Researcher: The target is tRNA 2-thiouridine synthesizing protein A (TusA, sirA) from Nitrososphaerota.

Target sequence: MKLMTEDLNISQILDQKGLLCPLPIINTAKEISKLSSGQILKVIATDPGAPIDFEGWAHTTGNILLESTVEETSPKTFVFHIQKK

Starting antibody Fv, numbered sequentially along each chain: VH: QVQLVQSGAEVKKPGASVKVSCKASGYTFTDYIIHWVRQAPGQGLEWMGYIFPNNGYTNYHQNFKDRVTMTRDTSISTAYMELSRLRSDDTAVYYCARQGIREGREDGFSPWGQGTTVTVSS VL: DIVMSQSPSSLSASVGDRVTITCKSSQSRYSSEALSKRLAWYQQKPGKSPKLLIYWASTRASGVPDRFSGSGSGTDFTLTISSLQPEDFATYYCQQHTYIATFGQGTKLEIK

The predicted pose of the binder on its target:
């Protein structure tokens, strides 16, 4: 599977810009609970700690972090593609 | 004047449960995370987990996941931590603490409750 | 899990001394800037609850005297008290919080 967004079938997009730990994780957990197994949630955040949080959270919950990328906006924007287990 | 006030000391026997309350005042209860942290006599701080009062979402440390339940009642701005199947090594002071979740607010844990001493002995 | 190691475990110092306490995170796989945004320091006096001193590695919490400063990045962080006062004798904890939180084991600062 490609790790680029152009080939992903995104089921939902969750905008978490301006929010700090742990709120992006809390909101992601809520949204992903509404999805079926295999569906993909795109999450957008600006918290510099978001990559750590999503990596740890996905590992602990068994959800799959398909992609973790950075856009060099101001402030930096972090994009996660998370597949429900 | 932001304040967290906890329930009083408890003495329990092994196998029992304890439920500690943490009443918040001076701020919007649903806008902040509440953490629970304990400290055994002469020991350091041990994080137990958190609750987000807005929606009740909880995250527990693996060591407590099978025995702890964190809840809240938003109508009285109160968080609760219940620990079941108590053992003597659960003897500790239990603290609640607040954390900000938005830019422009303090990100560390502040304030802390005054602590609730739980003693587990036969 | 992340382990936060403090050094020293205890120290004795005199009023007016400059004191430095260090904290090292075991987690090297995260970016150093992200780890810095997750680092806090607390002061705890006997019989009292902890008090937040520093968050985001170097930002003083409200009401904290400017003799307290934090620094560091990556996995290595320090708390400095530039001129120790009688009320500063306490135990100090570093803490890192990601999707979970972890405290260092503490550093007890005693009057010489």
């Amino acid at each position: 599977m490609k790790l680029m967004t152009e080939d992903l079938n995104i089921s939902q997009i969750l905008d978490q810009k301006g929010l700090l730990c742990p709120l992006p994780i809390i909101n992601t957990a809520k949204e992903i609970s509404k999805l079926s197994s295999g569906q993909i949630l795109k999450v957008i955040a600006t918290d510099p700690g978001a990559p750590i949080d999503f990596e740890g959270w996905a590992h602990t919950t068994g959800n799959i972090l398909l992609e973790s990328t950075v856009e060099e906006t101001s402030p930096k924007t972090f994009v996660f593609h998370i597949q429900k287990k | 004047q932001v304040q967290l006030v906890q329930s009083g000391a408890e003495v329990k026997k092994p196998g029992a449960s304890v439920k500690v309350s943490c009443k918040a005042s001076g701020y919007t209860f649903t806008d902040y995370i509440i953490h629970w942290v304990r400290q055994a006599p002469g020991q350091g701080l041990e994080w137990m987990g958190y609750i987000f009062p807005n929606n009740g979402y909880t995250n527990y440390h693996q060591n407590f996941k099978d025995r702890v339940t964190m809840t809240r009642d938003t109508s009285i701005s109160t968080a609760y931590m219940e620990l079941s199947r108590l053992r003597s090594d659960d003897t500790a002071v239990y603290y609640c603490a607040r954390q900000g979740i938005r830019e422009g607010r303090e990100d560390g844990f502040s304030p802390w409750g005054q602590g609730t001493t739980v003693t587990v002995s036969s | 899990d992340i382990v936060m190691s403090q050094s020293p475990s205890s120290l004795s110092a005199s009023v007016g001394d400059r004191v430095t306490i260090t904290c090292k995170s075991s987690q090297s796989r995260y970016s150093s800037e992200a780890l810095s945004k997750r680092l806090a320091w607390y002061q705890q006096k006997p019989g009292k609850s902890p008090k937040l001193l520093i968050y985001w590695a170097s930002t003083r919490a409200s009401g904290v005297p400017d003799r307290f400063s934090g620094s560091g990045s990556g996995t290595d962080f320090t708390l400095t008290i530039s001129s120790l006062q009688p009320e500063d004798f306490a135990t100090y904890y570093c803490q890192q919080h990601t999707y979970i939180a972890t405290f260092g084991q503490g550093t007890k600062l005693e009057i010489k």

Modeller: Every structure and effect on binding here is a model's prediction, with no measurement behind it.

Researcher: What does light-chain Y30F+T98S do?

Modeller: Predicted affinity is about unchanged. Phe30 keeps the tyrosine's contacts with target Ile52 and Glu55 and adds Pro51, while Ser98 only grazes Ile52, which threonine rests against. The tyrosine hydroxyl seems dispensable here. The starting design remains the parent, replaced only when a candidate improves on it.

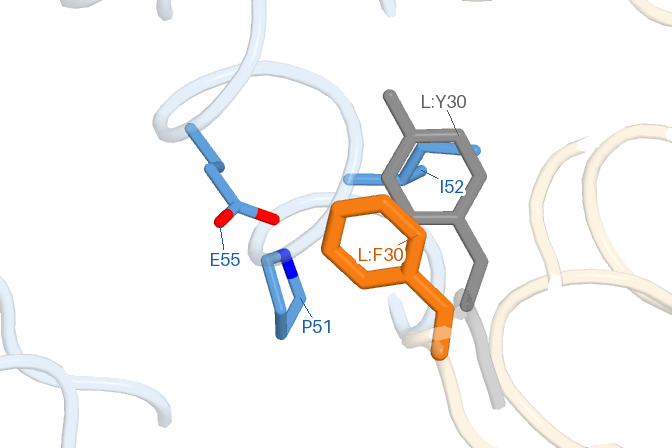
Light-chain Y30F, with the old side chain gray, the new one orange and target Pro51, Ile52 and Glu55 blue. Dashes in these pictures mark polar contacts in a single prediction; the text goes by what most predictions agree on, which may be fewer bonds.

Researcher: And heavy-chain Y57W + light-chain A34M?

Modeller: It ties with the parent in silico. Trp57 still covers target Ile26 and Ala29 and reaches Lys30, and Met34 touches target Pro51 as well as Ile52. Light-chain Leu35 leaves Ile52, however, and the added bulk brings no net gain.

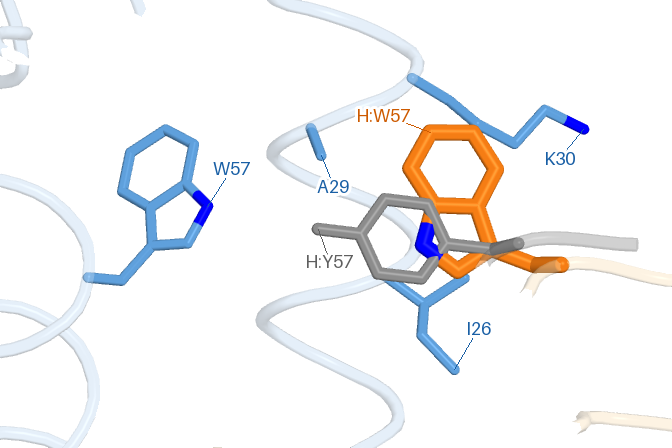
Heavy-chain Y57W beside target Ile26, Ala29, Lys30 and Trp57.

Researcher: How about heavy-chain I101S + light-chain Y30L?

Modeller: The calculation has no real preference. Ser101 gives up isoleucine's backbone hydrogen bond to target Leu20 and its packing against Leu23, while Leu30 keeps target Ile52 but loses Glu55. The contacts don't explain why these losses cost so little.

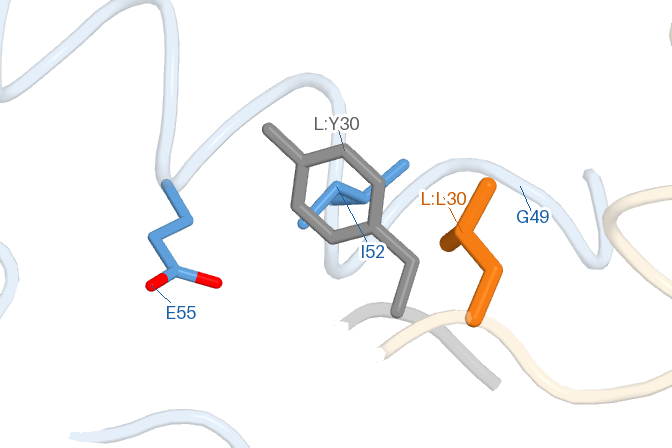
Light-chain Y30L near target Gly49, Ile52 and Glu55.

Researcher: What about heavy-chain I101L + light-chain Y30L?

Modeller: Expected affinity stays level. Leu101 lacks the backbone bond to target Leu20 but lies against both Pro22 and Leu23, perhaps an even trade. Leu30 again holds only target Ile52.

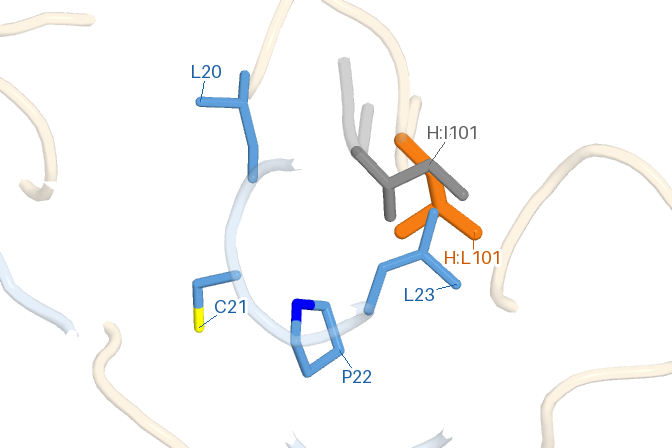
Heavy-chain I101L along target Leu20 to Leu23.

Researcher: And heavy-chain R102M alone?

Modeller: By the model, it is about as likely to bind as the parent. Methionine leans on target Leu19 just as arginine does, suggesting that this contact uses arginine's hydrocarbon stem and has little need of its charge.

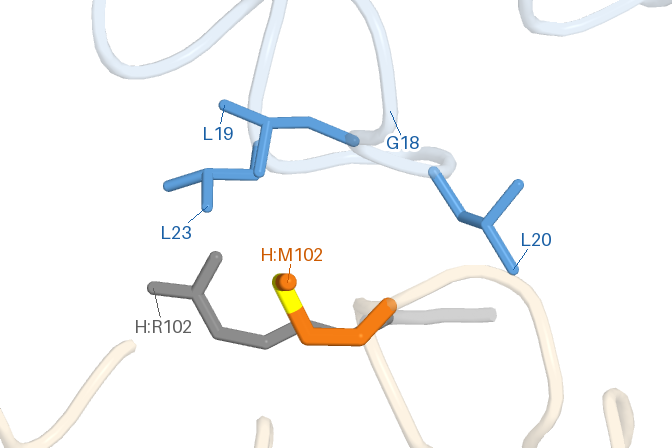
Heavy-chain R102M with target Gly18, Leu19, Leu20 and Leu23.

Researcher: What happens with heavy-chain R102D + light-chain L35G?

Modeller: The pair is expected to reduce affinity. Asp102 loses target Leu19, and Gly35 gives up leucine's contact with target Ile52. Light-chain Lys37 and Arg38 also let go of target Pro48 and Gly49, respectively. A short, charged aspartate is a poor partner for leucine, and glycine may loosen its loop, so either change could be responsible.

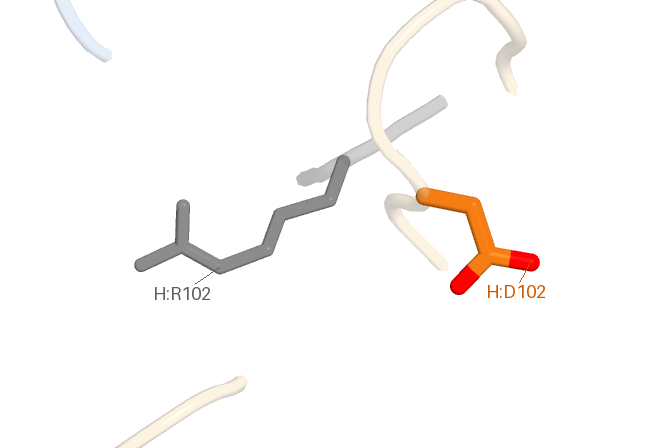
Heavy-chain R102D, with the parent laid onto the new pose and no target residue near enough to draw.

Researcher: How does heavy-chain I33Y+D107M fare?

Modeller: It underperforms by a wide margin in silico. In the parent, Ile33 sits against target Pro22 and Asp107 has no stable contact. The candidate cannot be placed reliably on the target, so its contacts are unknown. Tyrosine may be too large beside Pro22, but the changes aren't separated.

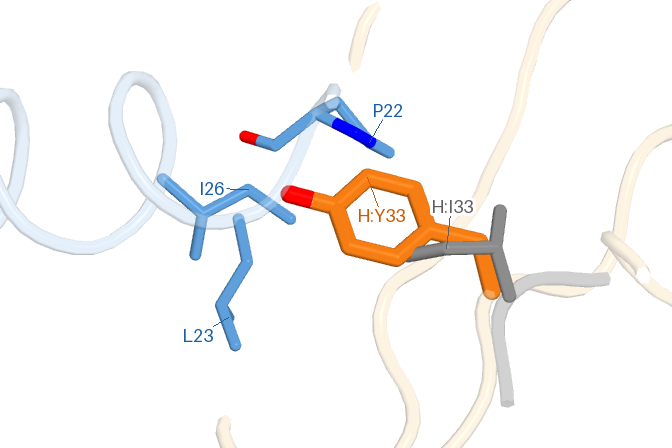
Heavy-chain I33Y laid onto the parent's pose, by target Pro22, Leu23 and Ile26.

Researcher: And light-chain A34Q+T98H?

Modeller: The calculation treats it as neutral. His98 preserves threonine's contact with target Ile52, whereas Gln34 merely brushes that residue and light-chain Leu35 leaves it. The packing around Ile52 appears forgiving.

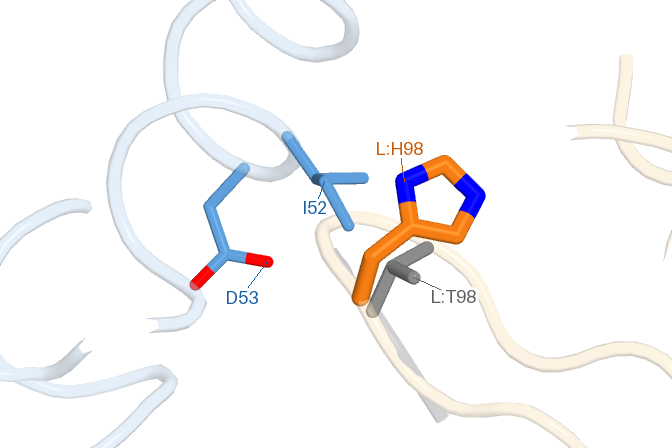
Light-chain T98H next to target Ile52 and Asp53.

Researcher: What does light-chain A101W do?

Modeller: It is expected to enhance affinity. Alanine makes no lasting contact, but tryptophan reaches target Cys21 and Pro22, and light-chain His97 also settles against Cys21. The broad ring probably fills empty space over these nonpolar loop residues. That seems to outweigh losing light-chain Leu35's contact with target Ile52 and light-chain Tyr99's backbone hydrogen bond to target Asp53. This candidate becomes the parent.

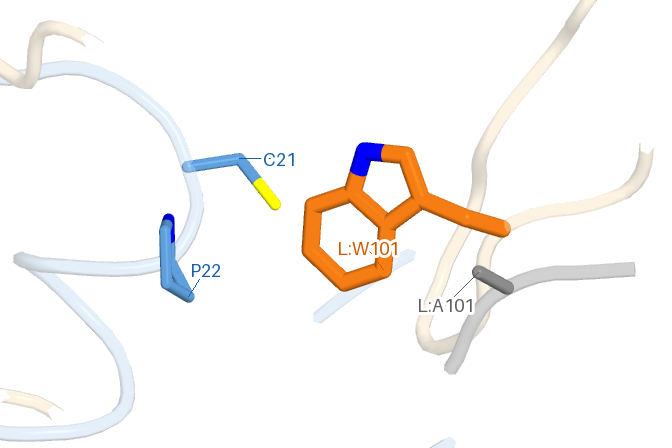
Light-chain A101W with target Cys21 and Pro22.

Researcher: On that parent, what about heavy-chain I101L + light-chain H97I?

Modeller: It performs about equally in silico. Leu101 keeps target Leu23 and, this time, the backbone bond to Leu20, and it adds Pro22. Ile97 has only a faint version of histidine's contact with target Cys21, so the effects may cancel or both be small.

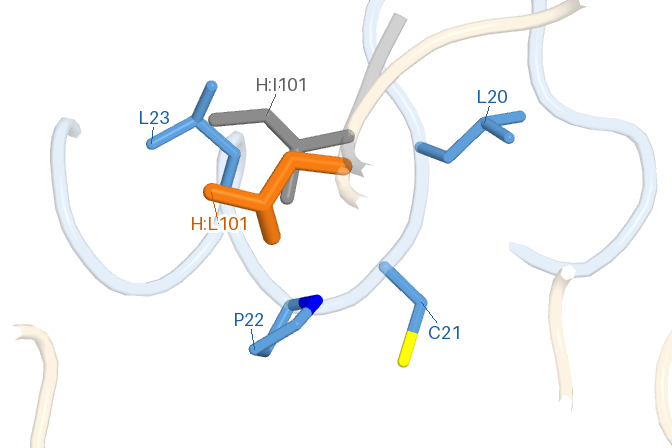
Heavy-chain I101L beside target Leu20, Cys21, Pro22 and Leu23.

Researcher: And heavy-chain Q99K+I101M?

Modeller: No clear shift in affinity is predicted. Lysine, like glutamine, can donate a hydrogen bond, and it keeps the one to target Cys21's backbone. Met101 retains isoleucine's contacts with target Leu20 and Leu23, although light-chain Trp101 slips off Pro22.

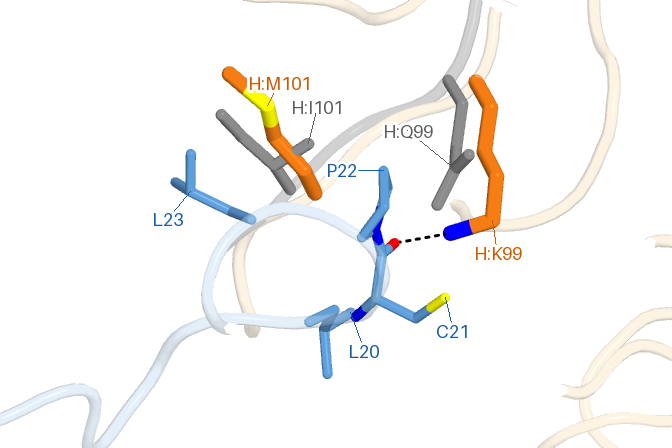
Heavy-chain Q99K+I101M along target Leu20 to Leu23.

Researcher: How about heavy-chain I33Y+Y57A?

Modeller: The calculation strongly disfavors it. The pose shifts, with Tyr33 losing target Pro22 and only skimming Leu20, and Ala57 losing target Ile26 and Ala29. Heavy-chain Gln99's hydrogen bond to target Cys21 goes too. Both candidates containing I33Y fall sharply, which suggests crowding there, though removing the Tyr57 ring may contribute.

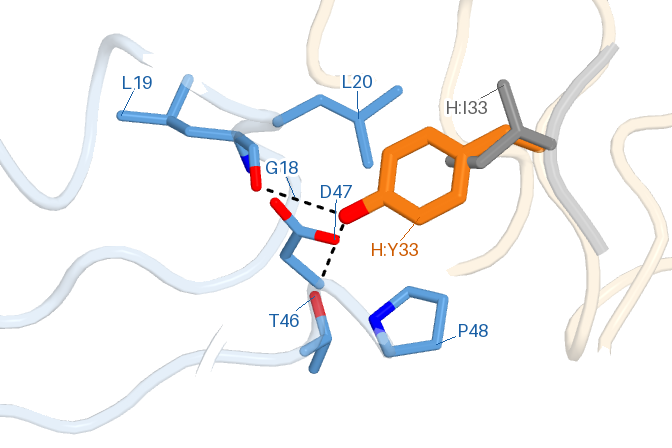
Heavy-chain I33Y, with the parent laid onto the new pose, near target Gly18 to Leu20 and Thr46 to Pro48.

Researcher: What does heavy-chain Y50L do?

Modeller: It roughly matches the parent in silico. Tyrosine covers target Pro22 and Ile26, while leucine scarcely reaches Pro22. Rearrangements elsewhere may compensate: heavy-chain Ile33 picks up target Leu23, and light-chain Tyr30 gains target Gly49 and moves its hydrogen bond from Glu55 to Asp53.

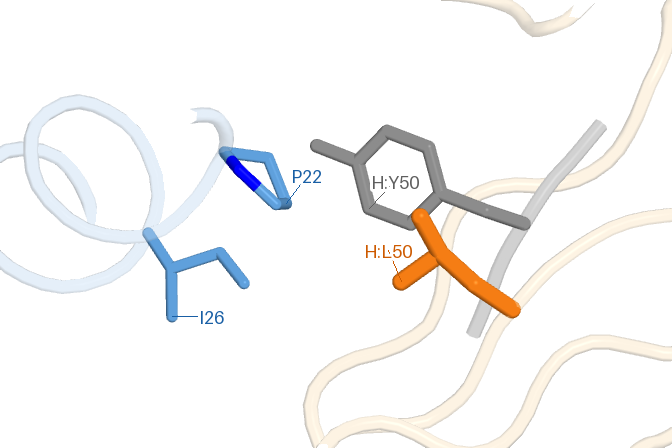
Heavy-chain Y50L facing target Pro22 and Ile26.

Researcher: And heavy-chain N54G+I101V?

Modeller: This candidate is more likely to bind, by the model, and both changes carry forward. The contacts don't show why. Neither residue at position 54 steadily touches the target, and Val101 keeps isoleucine's backbone bond to target Leu20 and its packing against Leu23. Glycine might ease a turn in its loop, but neither change can be credited alone.

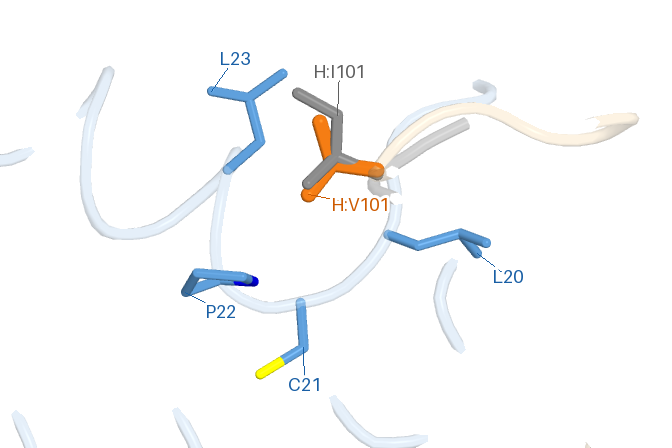
Heavy-chain I101V beside target Leu20 to Leu23.

Researcher: What about light-chain W101Y?

Modeller: It underperforms the parent in silico. Tyrosine only grazes target Cys21 and Pro22, where tryptophan packs against both. Being aromatic is apparently not enough, and the larger double ring seems to fit this space better. Trp101 stays.

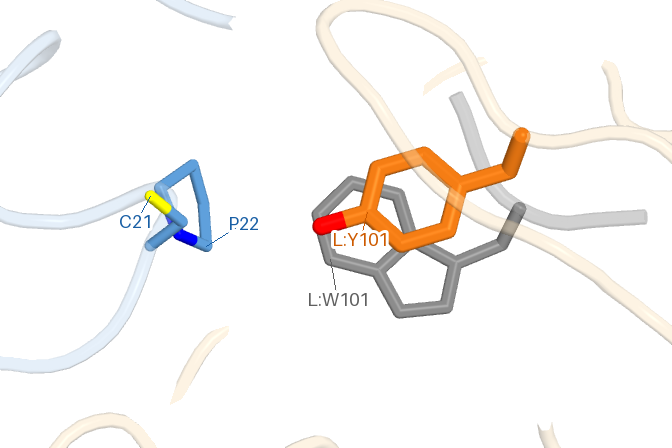
Light-chain W101Y by target Cys21 and Pro22.

Researcher: How does heavy-chain F52L+R102L fare?

Modeller: By the model, it is less likely to bind. Leu52 keeps target Ile26 but loses phenylalanine's contact with Leu23, and Leu102 hardly reaches target Leu19, on which arginine rests. Leucine may be too short at either position or both.

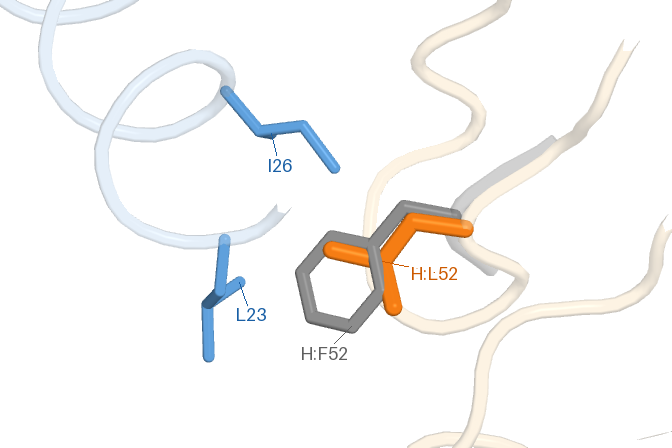
Heavy-chain F52L with target Leu23 and Ile26.

Researcher: And light-chain R29L+Y99V?

Modeller: The calculation favors it, and it becomes the parent. Leu29 exchanges arginine's salt bridge with target Glu55 for packing against Ile52. Val99 gives up tyrosine's contact with target Trp57 and just brushes Asp53. Covering a hydrophobic side chain may be worth more than the salt bridge, but the two changes' shares are unknown.

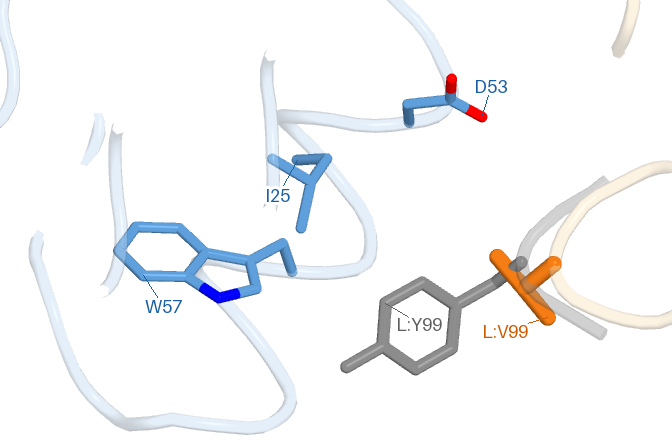
Light-chain Y99V near target Ile25, Asp53 and Trp57.

Researcher: Which design ranks highest overall?

Modeller: That one, carrying heavy-chain N54G+I101V and light-chain R29L+Y99V+A101W. It far outperforms the starting design in silico, and its interface is predicted with confidence.

Its sequence: VH: QVQLVQSGAEVKKPGASVKVSCKASGYTFTDYIIHWVRQAPGQGLEWMGYIFPGNGYTNYHQNFKDRVTMTRDTSISTAYMELSRLRSDDTAVYYCARQGVREGREDGFSPWGQGTTVTVSS VL: DIVMSQSPSSLSASVGDRVTITCKSSQSLYSSEALSKRLAWYQQKPGKSPKLLIYWASTRASGVPDRFSGSGSGTDFTLTISSLQPEDFATYYCQQHTVIWTFGQGTKLEIK

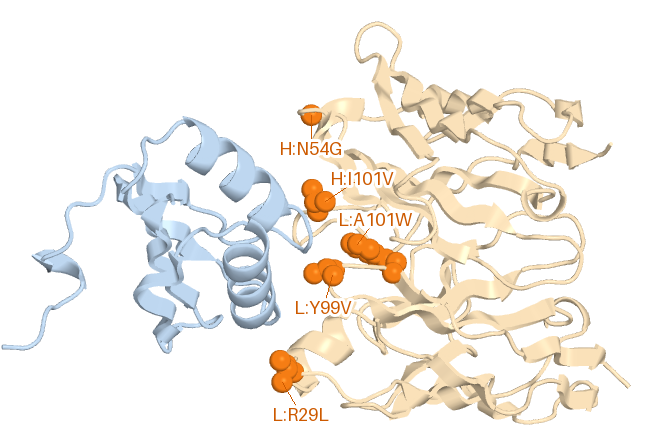
The whole final complex, with the target pale blue, the binder pale orange and side chains that differ from the start as orange spheres.

Researcher: What does this target want from a binder?

Modeller: The predictions favor close, mostly nonpolar packing around target Leu19 to Leu23. The clearest case is tryptophan at light-chain 101, over target Cys21 and Pro22, which beats both alanine and tyrosine as a single change. Heavy-chain Ile33 also meets Pro22, and heavy-chain Gln99 and Val101 hydrogen-bond to the target loop's backbone. Heavy-chain 101 accepts several side chains, with valine favored in combination with Gly54, while heavy-chain 102 suits a long one, arginine or methionine. Heavy-chain Tyr50, Phe52 and Tyr57 cover the helix at target Ile26, although leucine also serves at 50.

On the neighboring patch, light-chain Arg38 pairs with target Asp47 and Asp53, though no candidate tests replacing it. The light-chain residues around target Ile52 tolerate much variation, and Leu29 together with Val99 is favored.

The predictions argue most strongly against tyrosine at heavy-chain 33. They also disfavor heavy-chain F52L+R102L and heavy-chain R102D + light-chain L35G. All of those warnings rest on paired changes, whereas shrinking light-chain Trp101 is disfavored on its own.